The target is the ankyrin repeat domain-containing protein from Aphanomyces astaci, possibly one domain of it.

Target sequence: MKVVMNDRWAMEALHALQHRNPARLKAVFRENPDARINTVVLKRPGGAPFDFAGEGFFDGRAAAWAPTSFDVVKHGDTLVILALRQNDPACASVLVEAGANLQLTNVDYESGISLAWGAYLSLTAAKTKASSALTPHKAAYDALFTHIYPQLQEYHNQIKANVRAELVTLYTTHAPDRLDKIDSQITAFYGNEADLVAKVRAKYSSD

Starting binder, a minibinder: SVEVSEELLEAVRELVKRIDNYEELVLSVRNVIYAFHPEIEEKFRGDWEDISDEDLQEFIQLARNIIEKVRSE

Co-folded model of the target and the binder:
């Protein structure tokens, strides 16, 4: 949102995020009570994948903290999406406390709540490789999850409802005698329901 | 004979602090058990087509027992 981001508070907030500085980020919102915290990042037409007014804003610093965060800034990212994608739950908590809307999605349909849900699942499997990348920040993630738990719960309920509807469709079409197995299957795949759907699709895709 | 390690108990302690709904807590603790005991995960997610209701209830009861152990510390 550099060229189209005319508000100084937004450039200061992006700078605080880039430097992983939750105290400065909190100060930005304290100093700017009218800040539109749900302002999105917009890429320049025809520019590099990530382009802001002030062009050096994300260059060498983004590379220093994570190779993927510089390359994964997407059209429509909110500040809380940026914080969570760069593995910064402390900054994410500041944004949530300041009123960030976790439901807003970028061009790829990613949202603050979907990224937080992914981190939540990774941290509940304490010995997996994915959780080891998040583990140094576990205390800050736990604080975030406690604050946003009702939204995590509602997001998971939406996933389960969508999975259930898809399983009903698949079994009605291919194996109606298995409709009574759906609830046990969803229960067994709690927190990993997308994998269940993938397995059922794969079973019937060659039929 | 499911081995309940201290690392497993620590993960469950964090869930107990976070999750107020008991049914959801039980389901979340089962995911911790899967992470520490891949053979249990294979039983229910590998053989997903014909999950035994009796085996699933025994697994749920194991999760309940671990929660009560943590709450009684």
């Amino acid at each position: 949102m550099k060229v189209v981001m005319n508000d100084r508070w937004a450039m200061e907030a992006l700078h605080a995020l880039q430097h992983r500085n939750p105290a400065r980020l909190k100060a930005v919102f304290r100093e700017n009570p009218d800040a539109r915290i749900n302002t999105v990042v917009l890429k320049r037409p025809g520019g590099a994948p990530f382009d802001f007014a002030g062009e050096g804003f994300f260059d060498g610093r983004a590379a220093a903290w994570a190779p993927t965060s510089f390359d994964v800034v997407k059209h429509g990212d909110t500040l809380v999406i940026l914080a969570l994608r760069q593995n910064d739950p402390a900054c994410a908590s500041v944004l949530v406390e300041a009123g960030a809307n976790l439901q807003l999605t970028n061009v790829d349909y990613e949202s603050g709540i979907s990224l937080a849900w992914g981190a939540y699942l990774s941290l509940t499997a304490a010995k997996t490789k994915a959780s080891s990348a998040l583990t140094p920040h576990k205390a800050a993630y736990d604080a975030l999850f406690t604050h946003i738990y009702p939204q995590l719960q509602e997001y998971h309920n939406q996933i389960k409802a969508n999975v259930r509807a898809e399983l009903v469709t698949l079994y009605t079409t291919h194996a109606p005698d298995r409709l009574d197995k759906i609830d046990s299957q969803i229960t067994a795949f709690y927190g990993n329901e997308a994998d269940l759907v993938a397995k059922v699709r794969a079973k019937y895709s060659s039929d | 004979s499911v081995e309940v390690s201290e690392e497993l108990l620590e993960a469950v302690r964090e869930l107990v602090k976070r999750i107020d709904n008991y049914e959801e807590l039980v389901l979340s603790v089962r995911n911790v058990i899967y992470a520490f005991h891949p053979e249990i995960e294979e039983k229910f997610r590998g053989d997903w087509e014909d999950i035994s209701d009796e085996d699933l209830q025994e697994f749920i009861q194991l999760a309940r027992n671990i929660i009560e152990k943590v709450r009684s510390e």

Every structure and every binding effect described here was computed, not measured; the effects are plausible, but they remain predictions.

**Trial 1: Trp48 to Phe**

Record for Trp48 to Phe, made on the starting design. Predicted outcome: a gain of affinity. The change was carried forward. Residue 48 sits in the loop after the binder's third helix. Trp48 lay against the target's Phe189, Lys199, Val200 and Lys203, and its backbone hydrogen-bonded to the target's Gln185. Phe48 gave up that hydrogen bond and the contact with Lys203, but kept Phe189, Lys199 and Val200 and added Leu196, while its ring now rested on Gln185. A likely reason is that the smaller, wholly nonpolar ring suits this mostly greasy patch better than the bulkier indole. Elsewhere, the binder's Glu24 gained a hydrogen bond to the target's Tyr120, and Glu49 gained one to Tyr171.

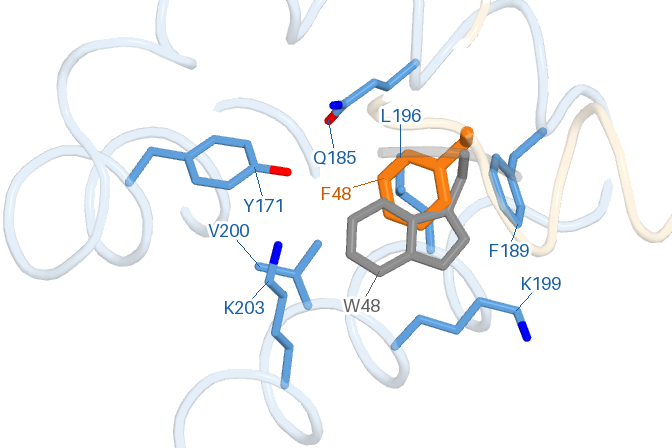
Close-up of Trp48 to Phe, with the old side chain in gray, the new one in orange and the target's residues, including Gln185, Phe189, Leu196 and Val200, in blue. The close-ups each come from a single predicted structure, whose polar contacts are dashed; the text follows the consensus of the predictions, so the two can differ.

**Trial 2: Leu56 to Tyr**

According to the prediction, the Leu56 to Tyr variant bound the target far worse than the best design so far, so Leu56 stayed. This residue is on the binder's fourth helix, at the edge of the interface, and had no lasting contact with the target in the design being changed. With Tyr56, the prediction no longer settled on a reliable placement for the binder, so there are no new contacts to read. Tyrosine is larger than leucine and carries a polar hydroxyl, which may disturb the surroundings of this helix, but the contacts themselves do not explain so large a loss.

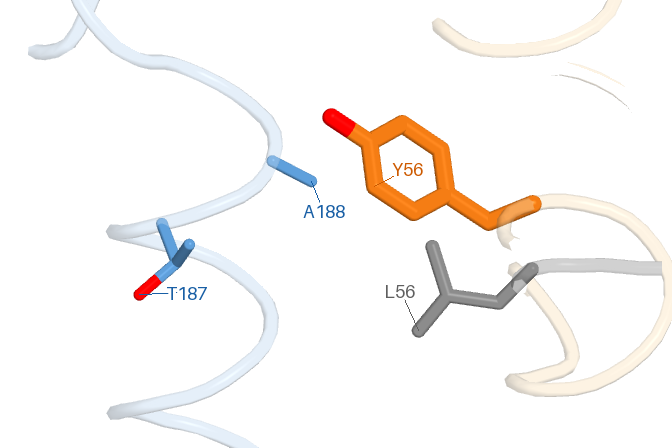
Close-up of Leu56 to Tyr, with the target's Thr187 and Ala188.

**Trial 3: Arg45 to Lys**

The Arg45 to Lys variant versus the best design so far: the variant was predicted to bind far more weakly, and Arg45 was kept. Arg45, on the binder's third helix, used its side chain to hydrogen-bond to the target's backbone at Ala188 and Tyr190, and it also lay against the target's Phe189. With lysine there, no dependable binding pose was predicted. Both side chains are positively charged, so charge alone was evidently not enough. The probable difference is that arginine's broad, flat end group can form more hydrogen bonds than lysine's single amine.

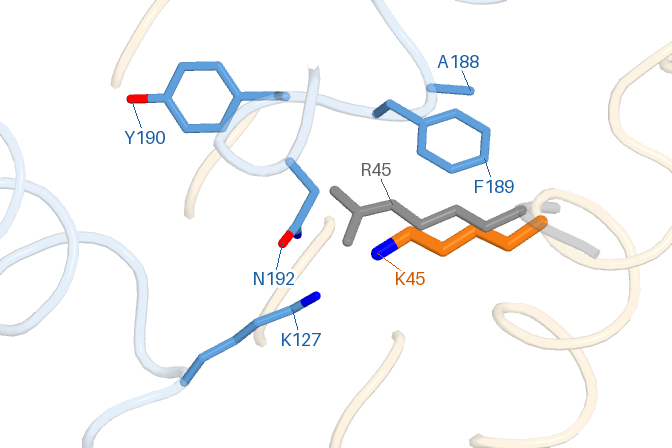
Close-up of Arg45 to Lys, with the target's Ala188, Phe189, Tyr190 and neighboring residues.

**Trial 4: Ile60 to Leu**

Substitution of Ile60 by Leu; standing against the best design so far: it was predicted to underperform by a wide margin, and it was dropped. Ile60 is on the binder's fourth helix and touched nothing on the target for any length of time, and neither did Leu60. The one recorded difference was distant: the binder's Glu24 lost its hydrogen bond to the target's Tyr190. The two side chains are equally greasy and differ only in shape, so the effect may run through packing inside the binder. The interface contacts do not account for its size.

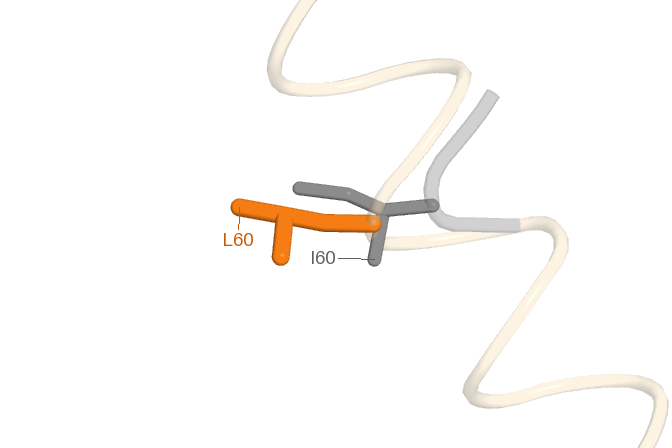
Close-up of Ile60 to Leu, where no target residue is close enough to be drawn.

**Trial 5: Asp20 to Pro**

For the Asp20 to Pro variant, the interface with the target was predicted to bind about as well as before, and the best design so far stayed as it was. Residue 20 is in the loop between the binder's first and second helices. Asp20 had no steady partner on the target, whereas Pro20 rested against the target's Tyr149. Nearby, the binder's Glu24 also came into contact with the target's Tyr120 and Tyr190. Swapping a charged side chain for a nonpolar one beside a tyrosine is reasonable chemistry, but here the added contacts brought no predicted benefit.

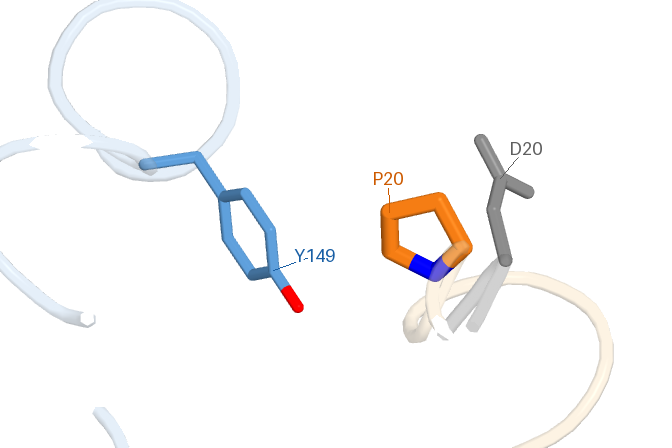
Close-up of Asp20 to Pro, with the target's Tyr149.

**Trial 6: Phe36 to Leu**

The binder was changed by Phe36 to Leu. What followed for predicted binding was no net effect, and Phe36 was retained. This residue is near the end of the binder's second helix, where its ring lay against the target's Lys127. The shorter leucine lost that contact and found no steady replacement. Since losing it cost nothing in the prediction, the ring's contact with Lys127 was probably contributing little.

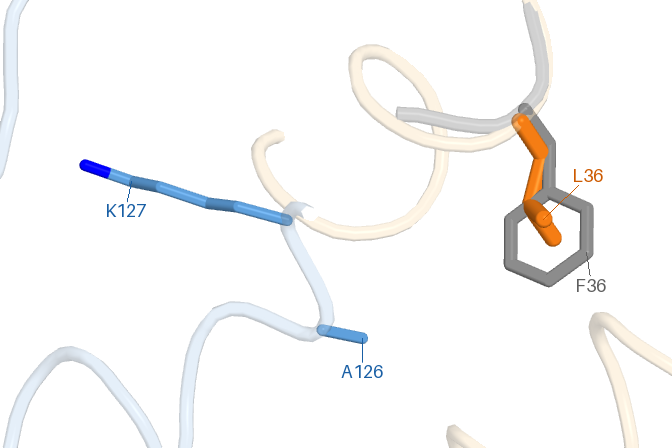
Close-up of Phe36 to Leu, with the target's Ala126 and Lys127.

**Trial 7: Glu24 to Met and Asn31 to Phe**

Record for Glu24 to Met with Asn31 to Phe. Predicted outcome: a large loss of affinity, and neither change was kept. Both residues are on the binder's second helix. Glu24 had hydrogen-bonded to the target's Tyr120, Tyr149 and Tyr190; Met24 instead made nonpolar contact with Tyr120 and Tyr149, plus a backbone hydrogen bond to Tyr120. The side chain of Asn31 had hydrogen-bonded to the target's backbone at Tyr190; Phe31 lost this and lay against Leu121 instead. Phenylalanine cannot replace a side-chain hydrogen bond, which may be part of the cost, but the pair does not show which change did the damage. The binder's Glu14 also lost its salt bridge with the target's Lys138.

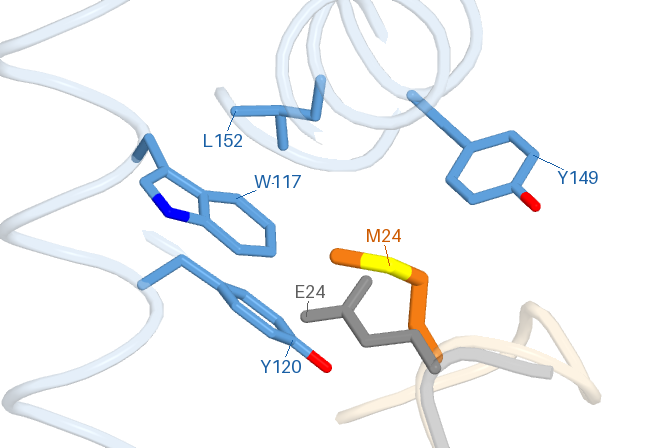
Close-up of Glu24 to Met, the old binder laid onto the new pose, with the target's Trp117, Tyr120, Tyr149 and Leu152.

**Trial 8: Tyr34 to Leu and Phe36 to Leu**

According to the prediction, the variant with Tyr34 to Leu and Phe36 to Leu bound the target worse than the best design so far, and both changes were dropped. Tyr34, on the binder's second helix, touched the target's Ala188 only lightly, and Leu34 had no steady contact. Phe36 again gave up the target's Lys127. The binder's Arg30 partly filled in, with its side chain reaching the backbone of Ala188. Phe36 to Leu had been neutral alone, so suspicion falls on the loss of Tyr34, whose polar hydroxyl leucine lacks, though an effect of the two together cannot be excluded.

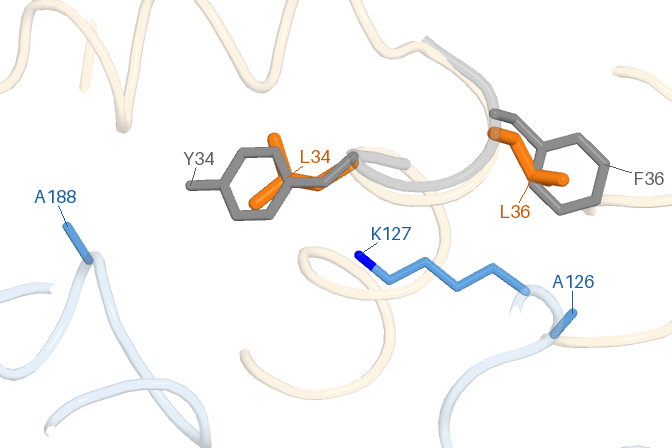
Close-up of Tyr34 to Leu and Phe36 to Leu, with the target's Ala126, Lys127 and Ala188.

**Trial 9: Phe36 to Tyr**

The Phe36 to Tyr variant versus the best design so far: the two were predicted to bind about the same, and Phe36 stayed in place. The phenylalanine ring had lain against the target's Lys127; the tyrosine ring lay against the target's Lys129 instead. One lysine contact was traded for another, with an aromatic ring in both cases. Together with the neutral result for leucine, this suggests that the site is tolerant and adds little to predicted binding.

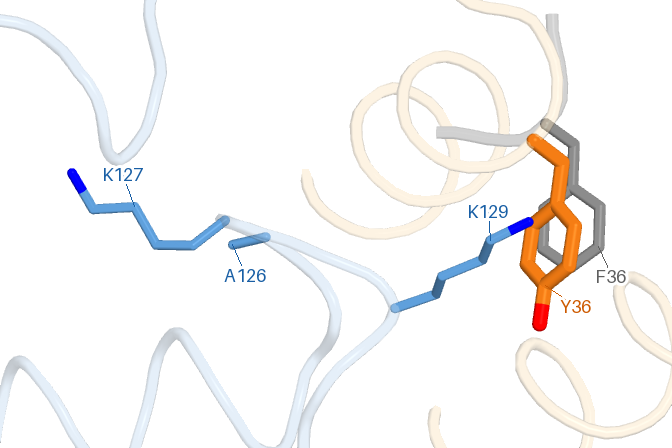
Close-up of Phe36 to Tyr, with the target's Ala126, Lys127 and Lys129.

**Trial 10: Asn21 to Ser and Leu27 to Ile**

Substitution set Asn21 to Ser and Leu27 to Ile; standing against the best design so far: it was predicted to underperform badly, and it was not carried forward. Asn21 is in the loop before the second helix, and Leu27 is on that helix. Ser21 rested on the target's Tyr149, which Asn21 had only grazed, and Ile27 kept Leu27's contact with the target's Tyr190. The notable loss was at the binder's Glu24, which gave up its hydrogen bonds to the target's Tyr120, Tyr149 and Tyr190 and gained one to His156. That shift may explain part of the result, but the two changes cannot be separated.

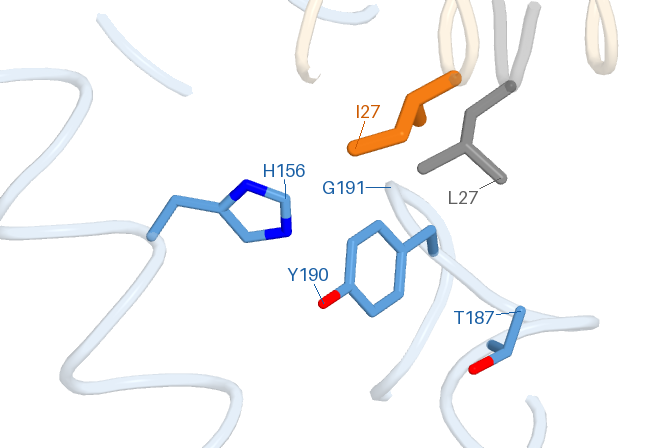
Close-up of Leu27 to Ile, with the target's His156, Thr187, Tyr190 and Gly191.

**Trial 11: Asp20 to Pro and Glu24 to Leu**

For the variant with Asp20 to Pro and Glu24 to Leu, the interface with the target was predicted to bind better, and both changes joined the best design so far. Pro20 again lay against the target's Tyr149. Leu24 gave up Glu24's hydrogen bonds to Tyr120, Tyr149 and Tyr190 but made nonpolar contact with Tyr149 and Tyr190. The binder's Arg18, Ile19 and Val32 also gained contacts, with the target's Lys138, Thr124 and Ala126. Because Asp20 to Pro had been neutral alone, Leu24 probably matters to the gain, perhaps because a greasy side chain suits the tyrosine faces. It may still depend on Pro20.

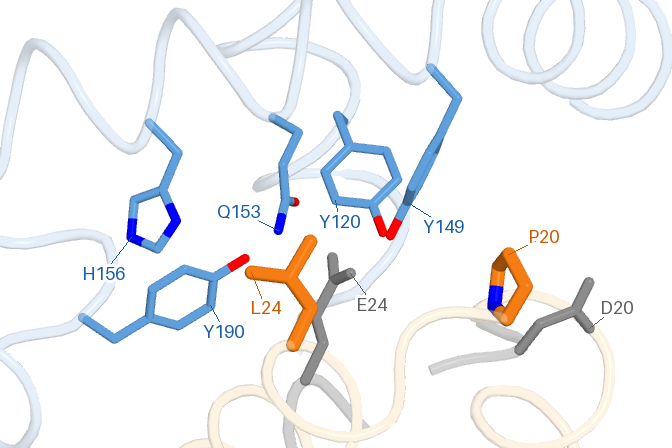
Close-up of Asp20 to Pro and Glu24 to Leu, with the target's Tyr120, Tyr149, Gln153, His156 and Tyr190.

**Trial 12: Asn31 to Phe and Tyr34 to Phe**

The binder was changed by Asn31 to Phe and Tyr34 to Phe. What followed for predicted binding was a severe impairment, and both original residues stayed. In the best design so far, the side chains of Asn31 and Tyr34 hydrogen-bonded to the target's backbone at Tyr190 and Ala188 respectively. The variant gave no trustworthy pose. Phenylalanine can make neither hydrogen bond, which plausibly explains the loss, although the pair does not divide the blame.

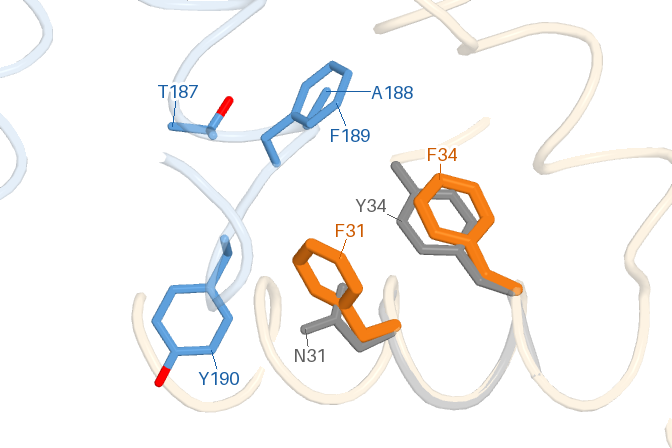
Close-up of Asn31 to Phe and Tyr34 to Phe, the variant laid onto the earlier design's pose, with the target's Thr187, Ala188, Phe189 and Tyr190.

**Trial 13: Ala35 to Ile and Arg45 to Ile**

Record for Ala35 to Ile with Arg45 to Ile. Predicted outcome: a large loss of affinity, and neither change was kept. Ala35, on the second helix, brushed the target's Ala126. Arg45 held the target's backbone at Ala188 and Tyr190 and lay against Phe189. No reliable pose came out for the variant. Isoleucine has no polar group with which to replace arginine's hydrogen bonds, a likely contributor given that even lysine had failed there in the prediction. The bulkier residue at position 35 may have added to the harm.

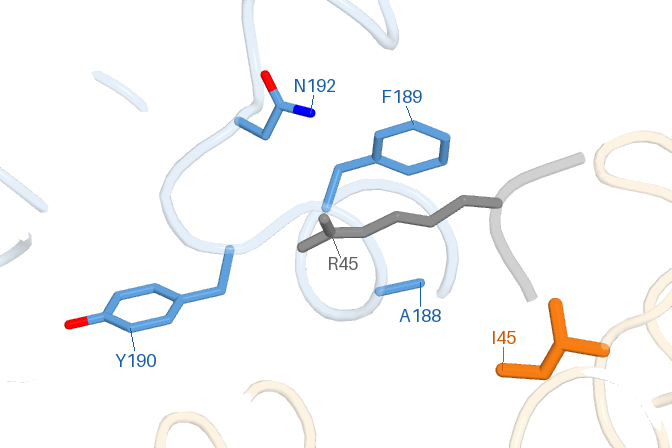
Close-up of Arg45 to Ile, the variant laid onto the earlier design's pose, with the target's Ala188, Phe189, Tyr190 and Asn192.

**Trial 14: Arg30 to Gln**

According to the prediction, the Arg30 to Gln variant bound the target better than the best design so far, and Gln30 was carried forward. Residue 30 is on the binder's second helix. Arg30 had only light contact with the target's Thr187 and Ala188, and Gln30 had only light contact with Thr187. Elsewhere, Leu24 gained contact with the target's His156, while Arg18 lost Leu123 and Val32 lost Ala126. Glutamine is shorter and uncharged, so removing a positive charge that had no firm partner may have helped, but the contacts do not clearly explain the gain.

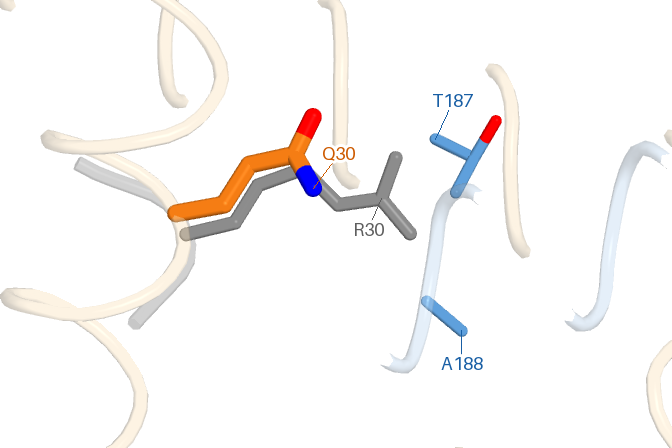
Close-up of Arg30 to Gln, with the target's Thr187 and Ala188.

**Trial 15: Asn21 to Gln and Asn31 to Trp**

The variant with Asn21 to Gln and Asn31 to Trp versus the best design so far: the variant was predicted to bind far more weakly, and both asparagines were kept. Asn21 had rested against the target's Gln153, and Asn31's side chain had hydrogen-bonded to the target's backbone at Tyr190. The prediction offered no dependable pose for the variant. Tryptophan is much larger than asparagine and may not fit where Asn31 sat, but a contribution from Gln21 cannot be ruled out.

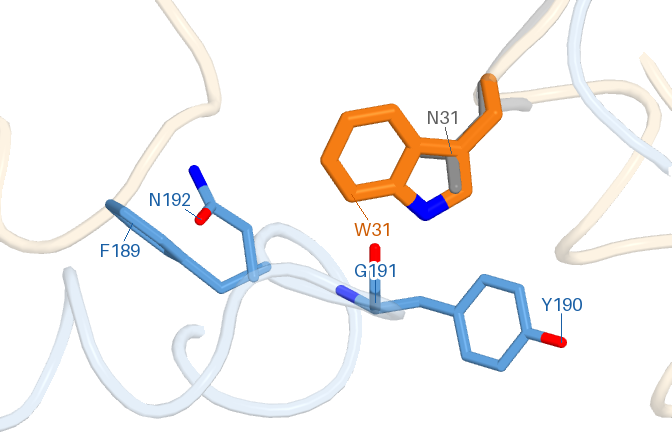
Close-up of Asn31 to Trp, the variant laid onto the earlier design's pose, with the target's Phe189, Tyr190, Gly191 and Asn192.

**Trial 16: Phe48 to Ile**

Substitution of Phe48 by Ile; standing against the best design so far: it was predicted to underperform, and Phe48 stayed. Phe48 had been touching the target's Gln185, Phe189, Leu196, Lys199 and Val200. Ile48 kept only Phe189. The binder's Gln30 and Arg45 gained hydrogen bonds to the target, but Ile51 lost its backbone hydrogen bond to Lys181. Isoleucine is greasy enough for the patch but smaller than phenylalanine and without a ring, which probably explains why it covered less of it.

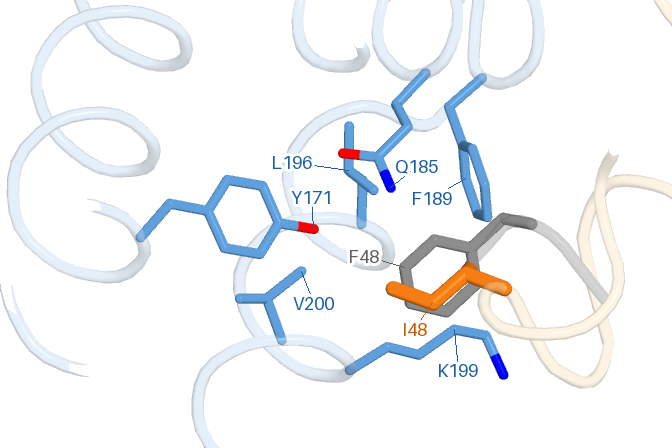
Close-up of Phe48 to Ile, with the target's Gln185, Phe189, Leu196, Lys199 and Val200.

**Trial 17: Ser28 to Glu**

For the Ser28 to Glu variant, the interface with the target was predicted to bind far worse, and Ser28 was kept. Ser28, on the second helix, just reached the target's Thr124 and Tyr190. Glu28 made more contacts, with hydrogen bonds to Tyr120, Thr124 and Tyr190. Meanwhile, the binder's Arg18 lost its hydrogen bond to the backbone of Leu123 and its contact with Lys138, and Ile19 lost Thr124. A longer, charged side chain may have crowded a spot that suits a small one, so that the new contacts came at the expense of others.

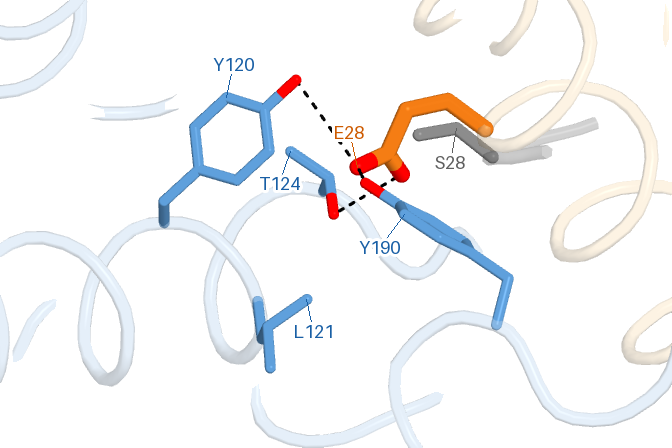
Close-up of Ser28 to Glu, with the target's Tyr120, Leu121, Thr124 and Tyr190.

**Trial 18: Leu24 to Phe and Phe48 to Tyr**

The binder was changed by Leu24 to Phe and Phe48 to Tyr. What followed for predicted binding was no net effect, and neither change was adopted. Phe24 kept the target's Tyr149 and His156, lost Tyr190, and added Trp117, Tyr120 and Gln153. Tyr48 kept most of Phe48's contacts, and its backbone hydrogen-bonded to Gln185. The binder's Glu14 lost its salt bridge with the target's Lys138, which may have offset some of the added contact. Both new side chains are aromatic and seem to be tolerated together, though opposing effects could be hidden in the pair.

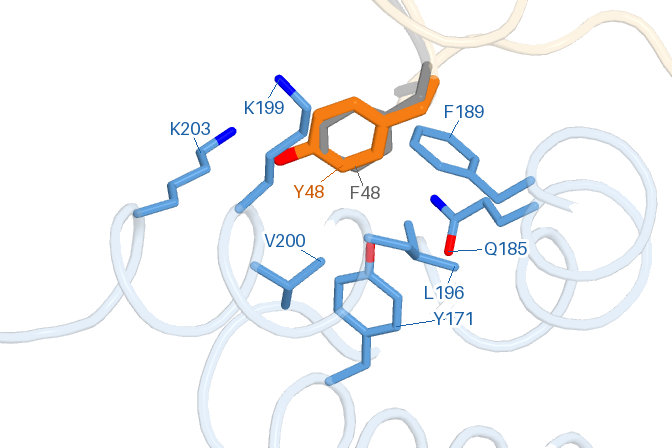
Close-up of Phe48 to Tyr, with the target's Gln185, Phe189, Leu196, Lys199, Val200 and neighboring residues.

**The best design**

The best design overall was the one reached in trial 14, carrying Pro20, Leu24, Gln30 and Phe48. It was predicted to bind far better than the starting design.

Best binder: SVEVSEELLEAVRELVKRIPNYELLVLSVQNVIYAFHPEIEEKFRGDFEDISDEDLQEFIQLARNIIEKVRSE

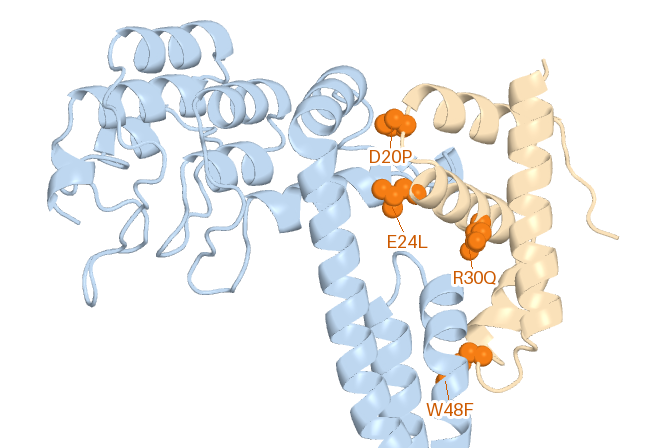
The whole final complex, with the target in pale blue, the binder in pale orange and the side chains that differ from the start as orange spheres.

**What this target wants from a binder**

The predictions favor an aromatic side chain at binder position 48, against the target's Phe189, Leu196 and Val200. Phenylalanine was preferred to both tryptophan and isoleucine, and tyrosine was tolerated when paired with Phe24. At position 24, facing the target's Tyr149, His156 and Tyr190, they favor a nonpolar residue. Leucine served well alongside Pro20, which was neutral alone.

They also favor keeping the polar side chains that hold the target's backbone around Ala188 and Tyr190. Arg45 has the clearest support, since even lysine was predicted to be far worse. Asn31 and Tyr34 probably belong with it, but they were replaced only in pairs, so their separate weights are unknown.

Position 28 favors a small residue over glutamate, and position 30 favors glutamine over arginine for reasons the contacts leave open. Position 36 is forgiving. Leu56 and Ile60 are best left alone despite their scant contact with the target, as are Asn21 and Leu27, though these last two were changed only in combinations. The charged pairs, such as the binder's Glu14 with the target's Lys138, Arg18 with Asp142 and Glu49 with Lys203, match in sign and are sensible to keep, but no trial tested them directly.

What to avoid, on these predictions, is giving up the hydrogen bonds to the target's backbone for greasy bulk, or judging a change by how many contacts it adds: Glu28 gained several and was still predicted to bind far worse.